The surface covered by this binder is built mostly from strands, with a few loop residues alongside. It mixes exposed aromatic rings with acidic and basic side chains. It belongs to a peptidase inhibitor family I36 protein from Streptomyces, and the binder is an antibody Fv. All structures and outcomes described here are computed predictions rather than measurements, and real binding may differ.

Target sequence: MNIAQRIGTLTAVTLAAVAGTVTFASSANAEGTWQCSHWYEGTACARTVSGGYDVSWYKQPEADGGGAHLTEFWLECLNGYRYNSAGAFWISPYETRTYVFSIGSRGSCRAKVVDYTTSKTFYSSYAG

Starting design: VH: QVQLQQSGPRLVRPSQTLSLTCAISGDSITNLTVRWSWIRQSPSRGLEWLGRTYYLEYWKNYYAVSVKSRITVNPDTSRNQFTLQLNSVTPEDTALYYCARLNINRSDDDSRMYWGQGTLVTVSS VL: QSALTQPASVSGSPGQSITISCTGTSSDVGNLDDASWYQQHPDKAPKVLLDDVSFRPSGVSSRFSGSKSGNTASLTISGLQAEDQADYHCSSIDSDGDLVFGGGTKLTVL

Predicted structure:
Amino acid sequence: MNIAQRIGTLTAVTLAAVAGTVTFASSANAEGTWQCSHWYEGTACARTVSGGYDVSWYKQPEADGGGAHLTEFWLECLNGYRYNSAGAFWISPYETRTYVFSIGSRGSCRAKVVDYTTSKTFYSSYAG
Amino acid sequence: QVQLQQSGPRLVRPSQTLSLTCAISGDSITNLTVRWSWIRQSPSRGLEWLGRTYYLEYWKNYYAVSVKSRITVNPDTSRNQFTLQLNSVTPEDTALYYCARLNINRSDDDSRMYWGQGTLVTVSS
Amino acid sequence: QSALTQPASVSGSPGQSITISCTGTSSDVGNLDDASWYQQHPDKAPKVLLDDVSFRPSGVSSRFSGSKSGNTASLTISGLQAEDQADYHCSSIDSDGDLVFGGGTKLTVL
């Protein structure tokens, strides 16, 4: 696992200062392998890609019943920052959904999968 | 700013129903990222989650096993508030009761949890 | 019995650092990837210090930091001050989606 240095400022403040609050030059990541954690409800994975981080969630229907679940990705980094995906999505049993956080290198980060339907959260292993 | 204001009686007799209300300002009770919760605190059990309600397609309710047979949490969208009803209380239900807003999908600028001010409810004859 | 174990008390002198642990006691609480920490002064509601192990909401001092190793989360308070004397609680979401709390830790500032 590669641990990167602390990065940048709060993205919530950046709406008014689009260019200002993310002021450091981002480094490219080395492309990595998937770092996964397996849960009864599915599999959460993360990997580094040159433009940032790729995350995935595979949904398996278990004790929570069948049907689609409303789900959202976050990327959480050891540098103390978190990044939200562009929004929630419905995922059906046995589907895999992915998202790319195009944020450059932020060091060691993991996927966080929020399942709004069950109020559970799941995490990948750290990538980077 | 999110604020939670509790109200309800502080003395309840055994076998009666404990009933508390939590009024919400600064957020909507239908916010899908939020779980509207009741938590109680006593010296013997510490902090104890009791249940939650939230809206996703329809109102969902989940309750702690220890109180599941006696508890109801009711949302009221018209008043932007939710209530706790705990039936058939005993002195072991004496505790400081909190309502809480648990955000399961918060940004860095929002708090994971906002707590009401607390209501000490005593169950005695 | 609490599904999360905390020491009953810890103490430290002003200016020192102290650490409070929170350990999952069953598989239902997993490895504490979502660990949260709360400070509670007497007669007041708990206040969030950290969530998701290490994330500090706006307005919480950087003297409070968090980490985890395996099924144990840790809250560290650096530069201890008299106003840090309080009860400290941890929490996690269990395998059923339910909120679970630790037993609490009383911090005494000497």
């Amino acid at each position: 696992m590669n641990i990167a240095q602390r990065i940048g400022t709060l993205t919530a403040v950046t709406l008014a200062a689009v260019a200002g609050t993310v002021t450091f030059a981002s480094s490219a990541n080395a492309e990595g392998t998937w770092q996964c954690s397996h849960w009864y409800e599915g599999t959460a994975c993360a990997r580094t890609v040159s433009g940032g981080y790729d995350v995935s969630w595979y949904k398996q229907p278990e004790a929570d019943g069948g049907g689609a679940h409303l789900t959202e990705f976050w990327l959480e980094c050891l540098n103390g920052y978190r990044y939200n995906s562009a929004g929630a999505f419905w995922i059906s049993p046995y589907e895999t959904r992915t998202y790319v956080f195009s944020i450059g290198s932020r060091g060691s980060c993991r996927a966080k999968v929020v399942d709004y339907t069950t109020s559970k959260t799941f995490y990948s292993s750290y990538a980077g | 700013q999110v604020q939670l204001q509790q109200s309800g009686p502080r003395l309840v007799r055994p076998s009666q129903t404990l009933s508390l209300t939590c009024a919400i300002s600064g957020d909507s009770i239908t916010n899908l990222t939020v779980r509207w919760s009741w938590i109680r605190q006593s010296p013997s059990r510490g902090l104890e989650w009791l249940g939650r309600t939230y809206y996703l397609e329809y109102w969902k309710n989940y309750y702690a096993v220890s109180v599941k047979s006696r508890i109801t949490v009711n949302p009221d969208t018209s008043r932007n508030q939710f209530t706790l009803q705990l039936n058939s209380v005993t002195p072991e239900d004496t505790a400081l009761y909190y309502c809480a807003r648990l955000n399961i999908n918060r940004s860095d600028d929002d708090s994971r949890m906002y707590w009401g001010q607390g209501t000490l409810v005593t169950v005695s004859s | 019995q609490s599904a999360l174990t905390q020491p009953a008390s810890v103490s430290g002198s002003p200016g020192q650092s102290i650490t409070i642990s929170c350990t999952g006691t069953s598989s239902d609480v997993g490895n504490l990837d979502d660990a949260s920490w709360y400070q509670q002064h007497p007669d007041k509601a708990p206040k969030v210090l950290l969530d998701d192990v290490s994330f500090r909401p706006s307005g919480v001092s950087s003297r409070f930091s968090g980490s985890k190793s395996g099924n144990t989360a840790s809250l560290t308070i650096s530069g201890l001050q008299a106003e840090d004397q309080a009860d400290y609680h941890c929490s996690s979401i269990d395998s059923d989606g339910d909120l679970v709390f630790g037993g609490g830790t009383k911090l005494t500032v000497l």

Binder residues carry the prefix H: for the heavy chain or L: for the light chain, and residues without a prefix belong to the target. Numbering runs sequentially along each chain and follows no antibody scheme.

In the starting design, the heavy chain gathers around Tyr116, Thr117 and Ser119, with H:Asn105 of CDR-H3 also reaching Glu72 and Trp74. The light chain sets aspartates against Arg82, Arg110 and Lys112 and rests on Tyr123. Each variant is made from the running best, initially this design, and compared with it.

Introducing L:F55Y into the binder lowers its predicted affinity for the target. In CDR-L2, L:Phe55 lies against Glu76, Gly80 and Arg82. Tyrosine keeps the ring but adds a hydroxyl, which needs room and either water or a hydrogen-bonding partner. The site may not offer these, although the variant cannot be placed reliably enough to tell. Phenylalanine stays.

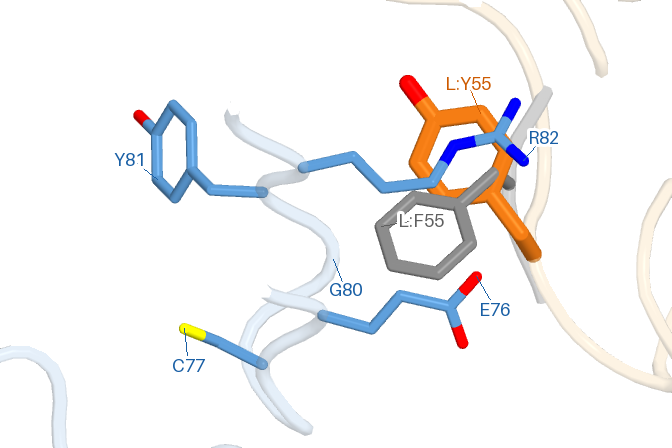
L:F55Y, with the old side chain in gray, the new one in orange, and target residues Glu76, Cys77, Gly80, Tyr81 and Arg82 in blue. These views use one predicted model apiece and draw its polar contacts as dashes; the text follows the consensus of the predictions, so the two can differ.

With H:T33Y + H:R35M, the modelled complex seems more loosely bound. Both positions are in CDR-H1, where H:Thr33 rests against Tyr116 and H:Arg35 hydrogen-bonds to Ser119 and the backbone of Tyr116. A methionine side chain cannot donate those bonds, and tyrosine needs much more space than threonine. Either could be costly, but they change together and the resulting structure is uncertain. Neither is kept.

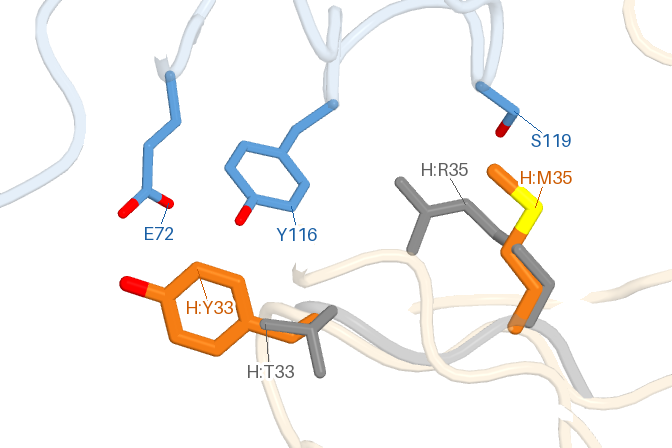
H:T33Y + H:R35M laid onto the earlier design's pose, near Glu72, Tyr116 and Ser119.

Consider H:I104L, which is predicted to improve binding. Isoleucine at this CDR-H3 position sits against Val114, Tyr116 and Ser119, and leucine meets the same partners. Elsewhere, L:Asp34 loses its contact with Tyr123, so the contacts alone do not explain the gain. Leucine branches one carbon farther from the backbone, which may fit the same hydrophobic bulk more comfortably into the site. This variant becomes the running best.

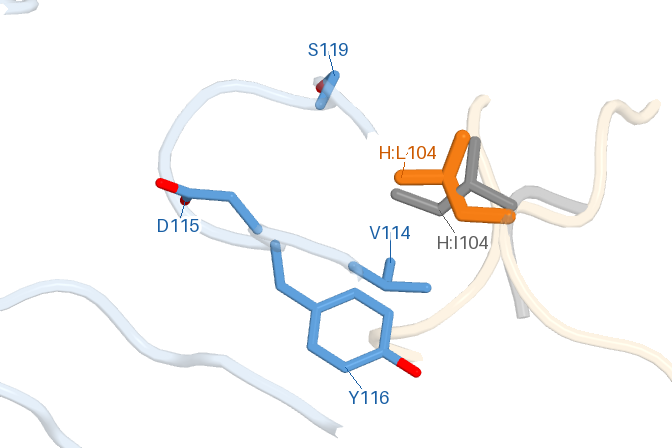
H:I104L beside Val114, Asp115, Tyr116 and Ser119.

Once L:D33G + L:G97A is made, the computed interaction stays about as strong as in the running best. L:Asp33, in CDR-L1, forms a salt bridge with Arg110 and lies against both that residue and Tyr123. Glycine gives up the side chain but makes backbone hydrogen bonds to the same partners. In CDR-L3, L:Gly97 only grazes the target, whereas alanine settles against Ser119 and Lys120. Meanwhile, H:Leu56 loses touch with Leu70. Gains and losses may cancel, and the pair is not carried forward.

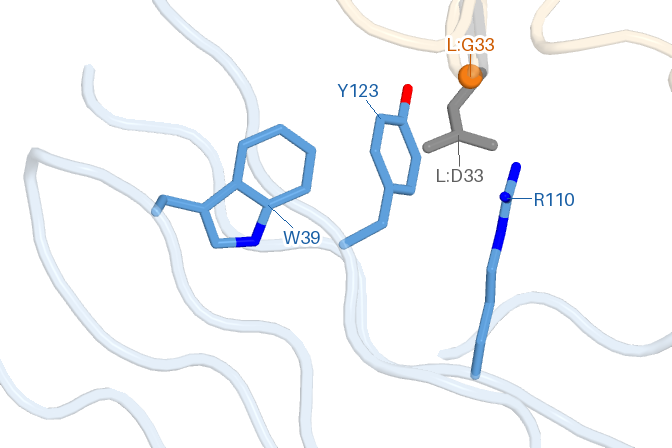
L:D33G with Trp39, Arg110 and Tyr123.

Carrying L:D33V + L:D96K, the binder is expected to interact far more weakly than the running best does. Valine removes the salt bridge to Arg110, but so does glycine in the previous variant, so that loss alone is an unconvincing cause. L:Asp96, in CDR-L3, lies at the fringe of Thr118 and Lys120, where a lysine could meet charge repulsion. The branched valine might also strain its loop. No dependable structure is available to separate these possibilities, and both substitutions are dropped.

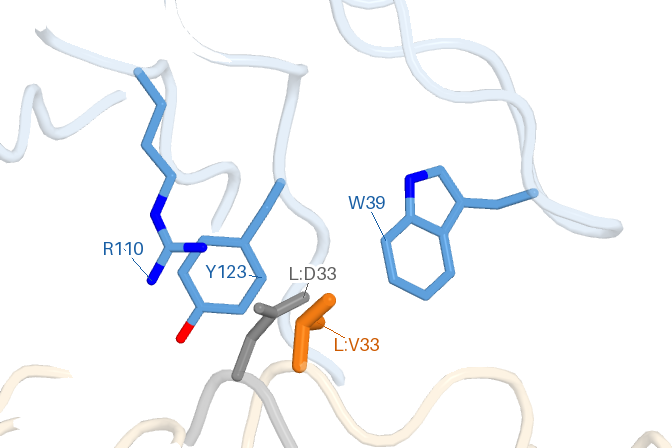
L:D33V with Trp39, Arg110 and Tyr123.

Introducing H:K60L + L:S95G sharply lowers the predicted affinity. H:Lys60, in CDR-H2, makes only glancing contact with Thr117, while L:Ser95, in CDR-L3, has a backbone hydrogen bond with Lys120. Glycine could still make such a bond, but its flexibility may unsettle the loop, and leucine puts a hydrophobic group where a charged one stood. These remain guesses, since the variant's placement on the target is unclear. The running best is unchanged.

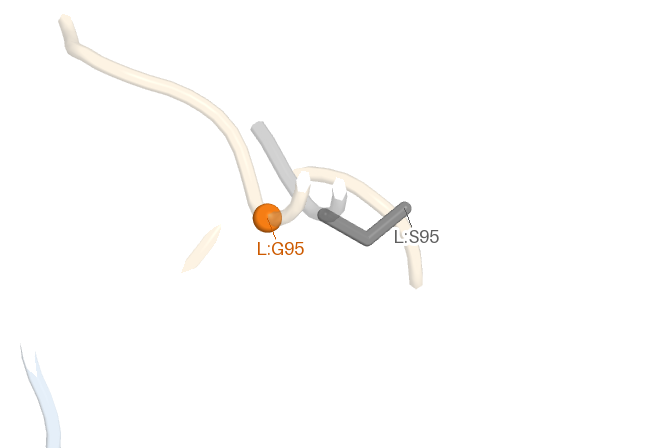
The site of L:S95G, with no target residue near enough to be drawn.

With H:L32I + H:R52Y, the modelled complex seems far more tightly bound. In CDR-H1, H:Leu32 lies against Leu70 and Tyr116, which isoleucine only brushes. In CDR-H2, H:Arg52 skims Thr118 and Ser119, and tyrosine skims just Ser119. Elsewhere, L:Asp34 and L:Asp52 gain packing against Tyr123, while H:Tyr54 loses its hydrogen bond to Ser119 and L:Asp33 its packing against Arg110. The direct contacts hardly account for so large a gain, which suggests an indirect effect on how the loops sit. Both substitutions enter the running best, although this variant cannot divide the credit between them.

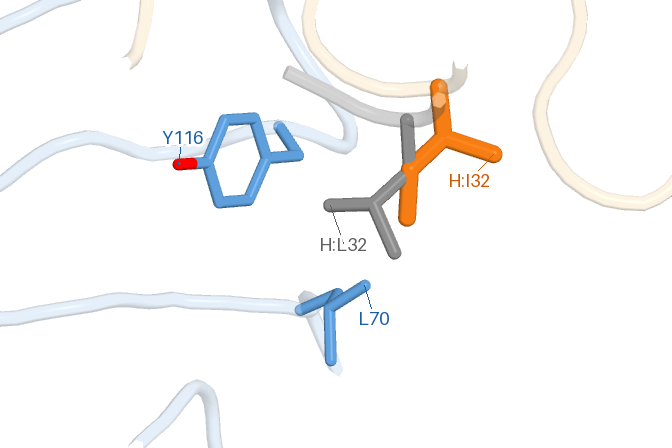
H:L32I next to Leu70 and Tyr116.

Consider H:Y52T, which is predicted to worsen binding greatly. Tyrosine has only a marginal contact with Ser119, and threonine has no lasting contact with the target. The other losses lie farther off: the hydrogen bond from H:Asn105 to Trp74, the salt bridge from H:Asp108 to Arg82, and the packing of L:Asp52 against Tyr123. One reasonable inference is that the large ring supports the surrounding binding surface in a way that a small side chain cannot. Tyrosine is retained.

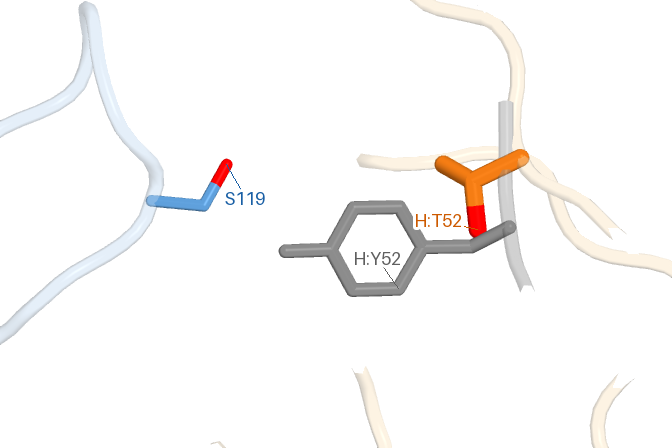
H:Y52T near Ser119.

Once L:D33Y is made, the computed interaction is preserved at roughly the level of the running best. The salt bridge to Arg110 disappears, but the backbone hydrogen bond to that residue and the contact with Tyr123 remain, and the new ring reaches Trp39. Aromatic packing appears to make up for the lost charge pair. With no clear gain, the running best keeps aspartate.

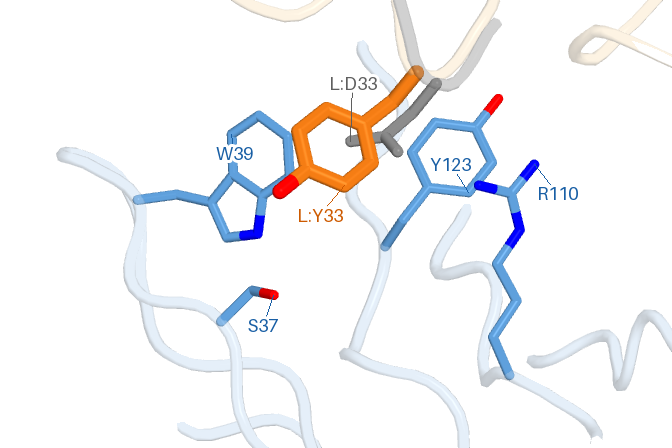
L:D33Y among Ser37, Trp39, Arg110 and Tyr123.

Carrying H:R106I, the binder forms a predicted interaction weaker than that of the running best. H:Arg106, in CDR-H3, holds a positive charge close to the positive Arg82 and Lys112. Isoleucine removes that charge and leans on Arg82, which looks helpful locally. However, L:Asp51 in the framework loses its salt bridge with Arg82, and packing is lost between H:Arg35 and Ser119 and between L:Asp52 and Tyr123. Relieving the repulsion is apparently not enough on its own, and the substitution is set aside.

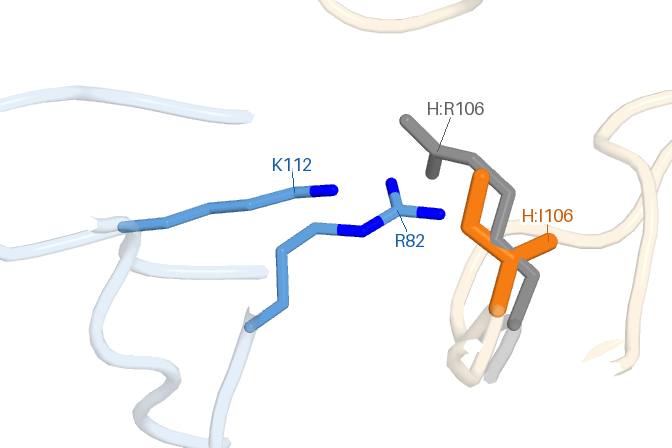
H:R106I beside Arg82 and Lys112.

With H:Y52R + L:D33Y, the modelled complex seems much more loosely bound. L:Tyr33 again meets Trp39 and Tyr123 and keeps the backbone bond to Arg110. The restored H:Arg52 lightly touches Thr118 and Ser119, and H:Tyr54 regains its hydrogen bond to Ser119, but H:Asp108 loses its salt bridge with Arg82 and L:Phe55 its contact with Tyr81. Because L:D33Y alone is about neutral on this same background, the decline points to the removal of H:Tyr52. Arginine is large too, so ring shape probably matters beyond size. Neither substitution is kept.

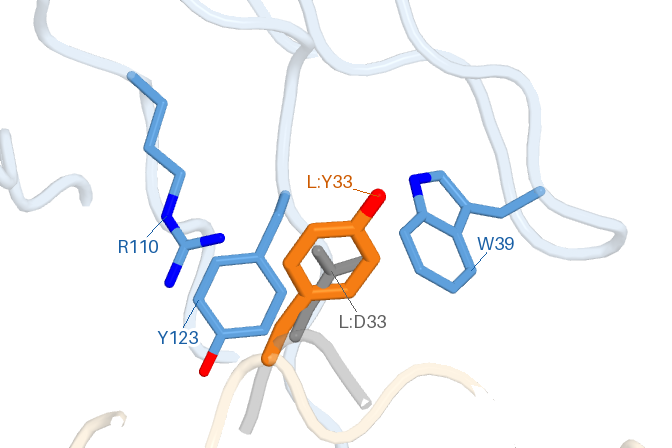
L:D33Y, as part of H:Y52R + L:D33Y, with Trp39, Arg110 and Tyr123.

Consider L:S95Y, which is expected to leave binding about where it is. The backbone hydrogen bond to Lys120 survives, the ring adds a contact with Trp39, and L:Asp52 gains a backbone hydrogen bond to Arg110. A position that binds through its main chain can often accept a very different side chain, but added contacts need not bring a net benefit. Serine stays.

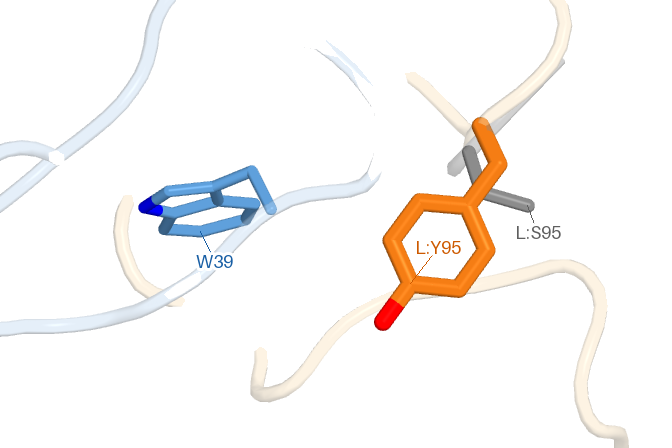
L:S95Y next to Trp39.

Consider also H:R35H, which is predicted to weaken binding severely. H:Arg35 lies against Ser119 and hydrogen-bonds to it and to the backbone of Tyr116. Histidine is shorter and usually uncharged, so it probably cannot reproduce this arrangement, though the variant yields no trustworthy structure. The result fits the earlier decline with methionine, and here the position changes alone. Arginine is retained.

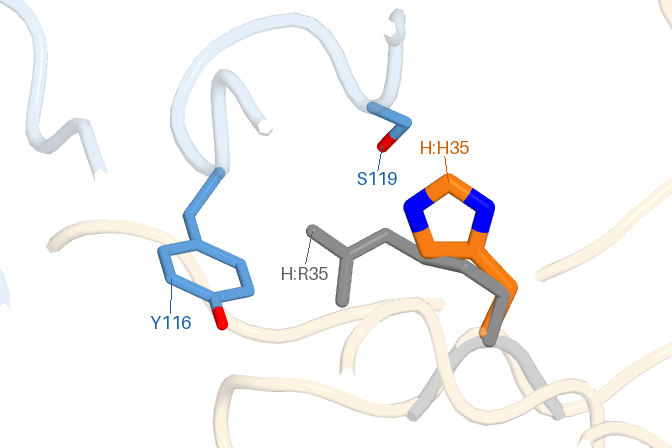
H:R35H laid onto the earlier design's pose, near Tyr116 and Ser119.

Once H:R106F is made, the computed interaction with the target is strengthened. Like isoleucine, phenylalanine removes the positive charge near Arg82 and Lys112 and lies against Arg82. It also makes a backbone hydrogen bond to Arg82, and the packing at Ser119 and Tyr123 that is lost with isoleucine survives. A flat aromatic ring can pair favorably with an arginine's charged group, which may help explain the difference. The gain comes even though L:Asp51 and L:Asp52 lose their salt bridges with Arg82 and L:Phe55 loses contact with Tyr81. This variant becomes the running best.

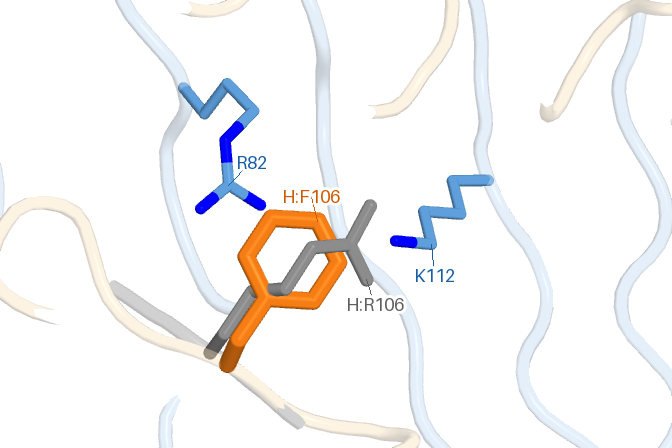
H:R106F beside Arg82 and Lys112.

The best design overall carries H:L32I + H:R52Y + H:I104L + H:R106F. It is predicted to bind far better than the starting design, and its interface is modelled with confidence.

Final design: VH: QVQLQQSGPRLVRPSQTLSLTCAISGDSITNITVRWSWIRQSPSRGLEWLGYTYYLEYWKNYYAVSVKSRITVNPDTSRNQFTLQLNSVTPEDTALYYCARLNLNFSDDDSRMYWGQGTLVTVSS VL: QSALTQPASVSGSPGQSITISCTGTSSDVGNLDDASWYQQHPDKAPKVLLDDVSFRPSGVSSRFSGSKSGNTASLTISGLQAEDQADYHCSSIDSDGDLVFGGGTKLTVL

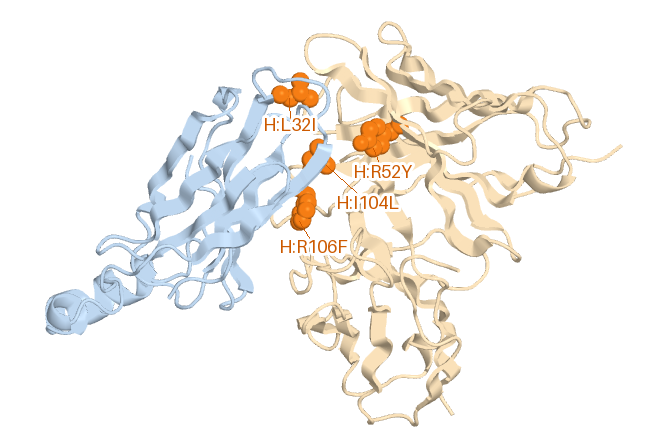
The whole final complex, with the target in pale blue, the binder in pale orange and the side chains that differ from the start as orange spheres.

Against this target, the predictions favor a heavy chain that grips the region around Tyr116 and Ser119 with both polar and hydrophobic groups. That means the long hydrogen-bond donor H:Arg35, and H:Leu104 in preference to isoleucine. H:Asn105, though never varied, adds hydrogen bonds to Trp74 and Tyr116. Opposite Arg82, the aromatic H:Phe106 is favored over arginine or isoleucine, with the acidic H:Asp108 nearby and L:Phe55 left without a hydroxyl. H:Tyr52 is strongly preferred despite scarcely reaching the target, probably as structural support.

The light chain has more freedom near Trp39, where tyrosine can replace either L:Asp33 or L:Ser95 with the backbone hydrogen bonds intact, though without predicted gain. The predictions advise against shortening H:Arg35 or removing the ring of H:Tyr52. They also disfavor L:D33V + L:D96K and H:K60L + L:S95G, where the warning applies to each pair as a whole.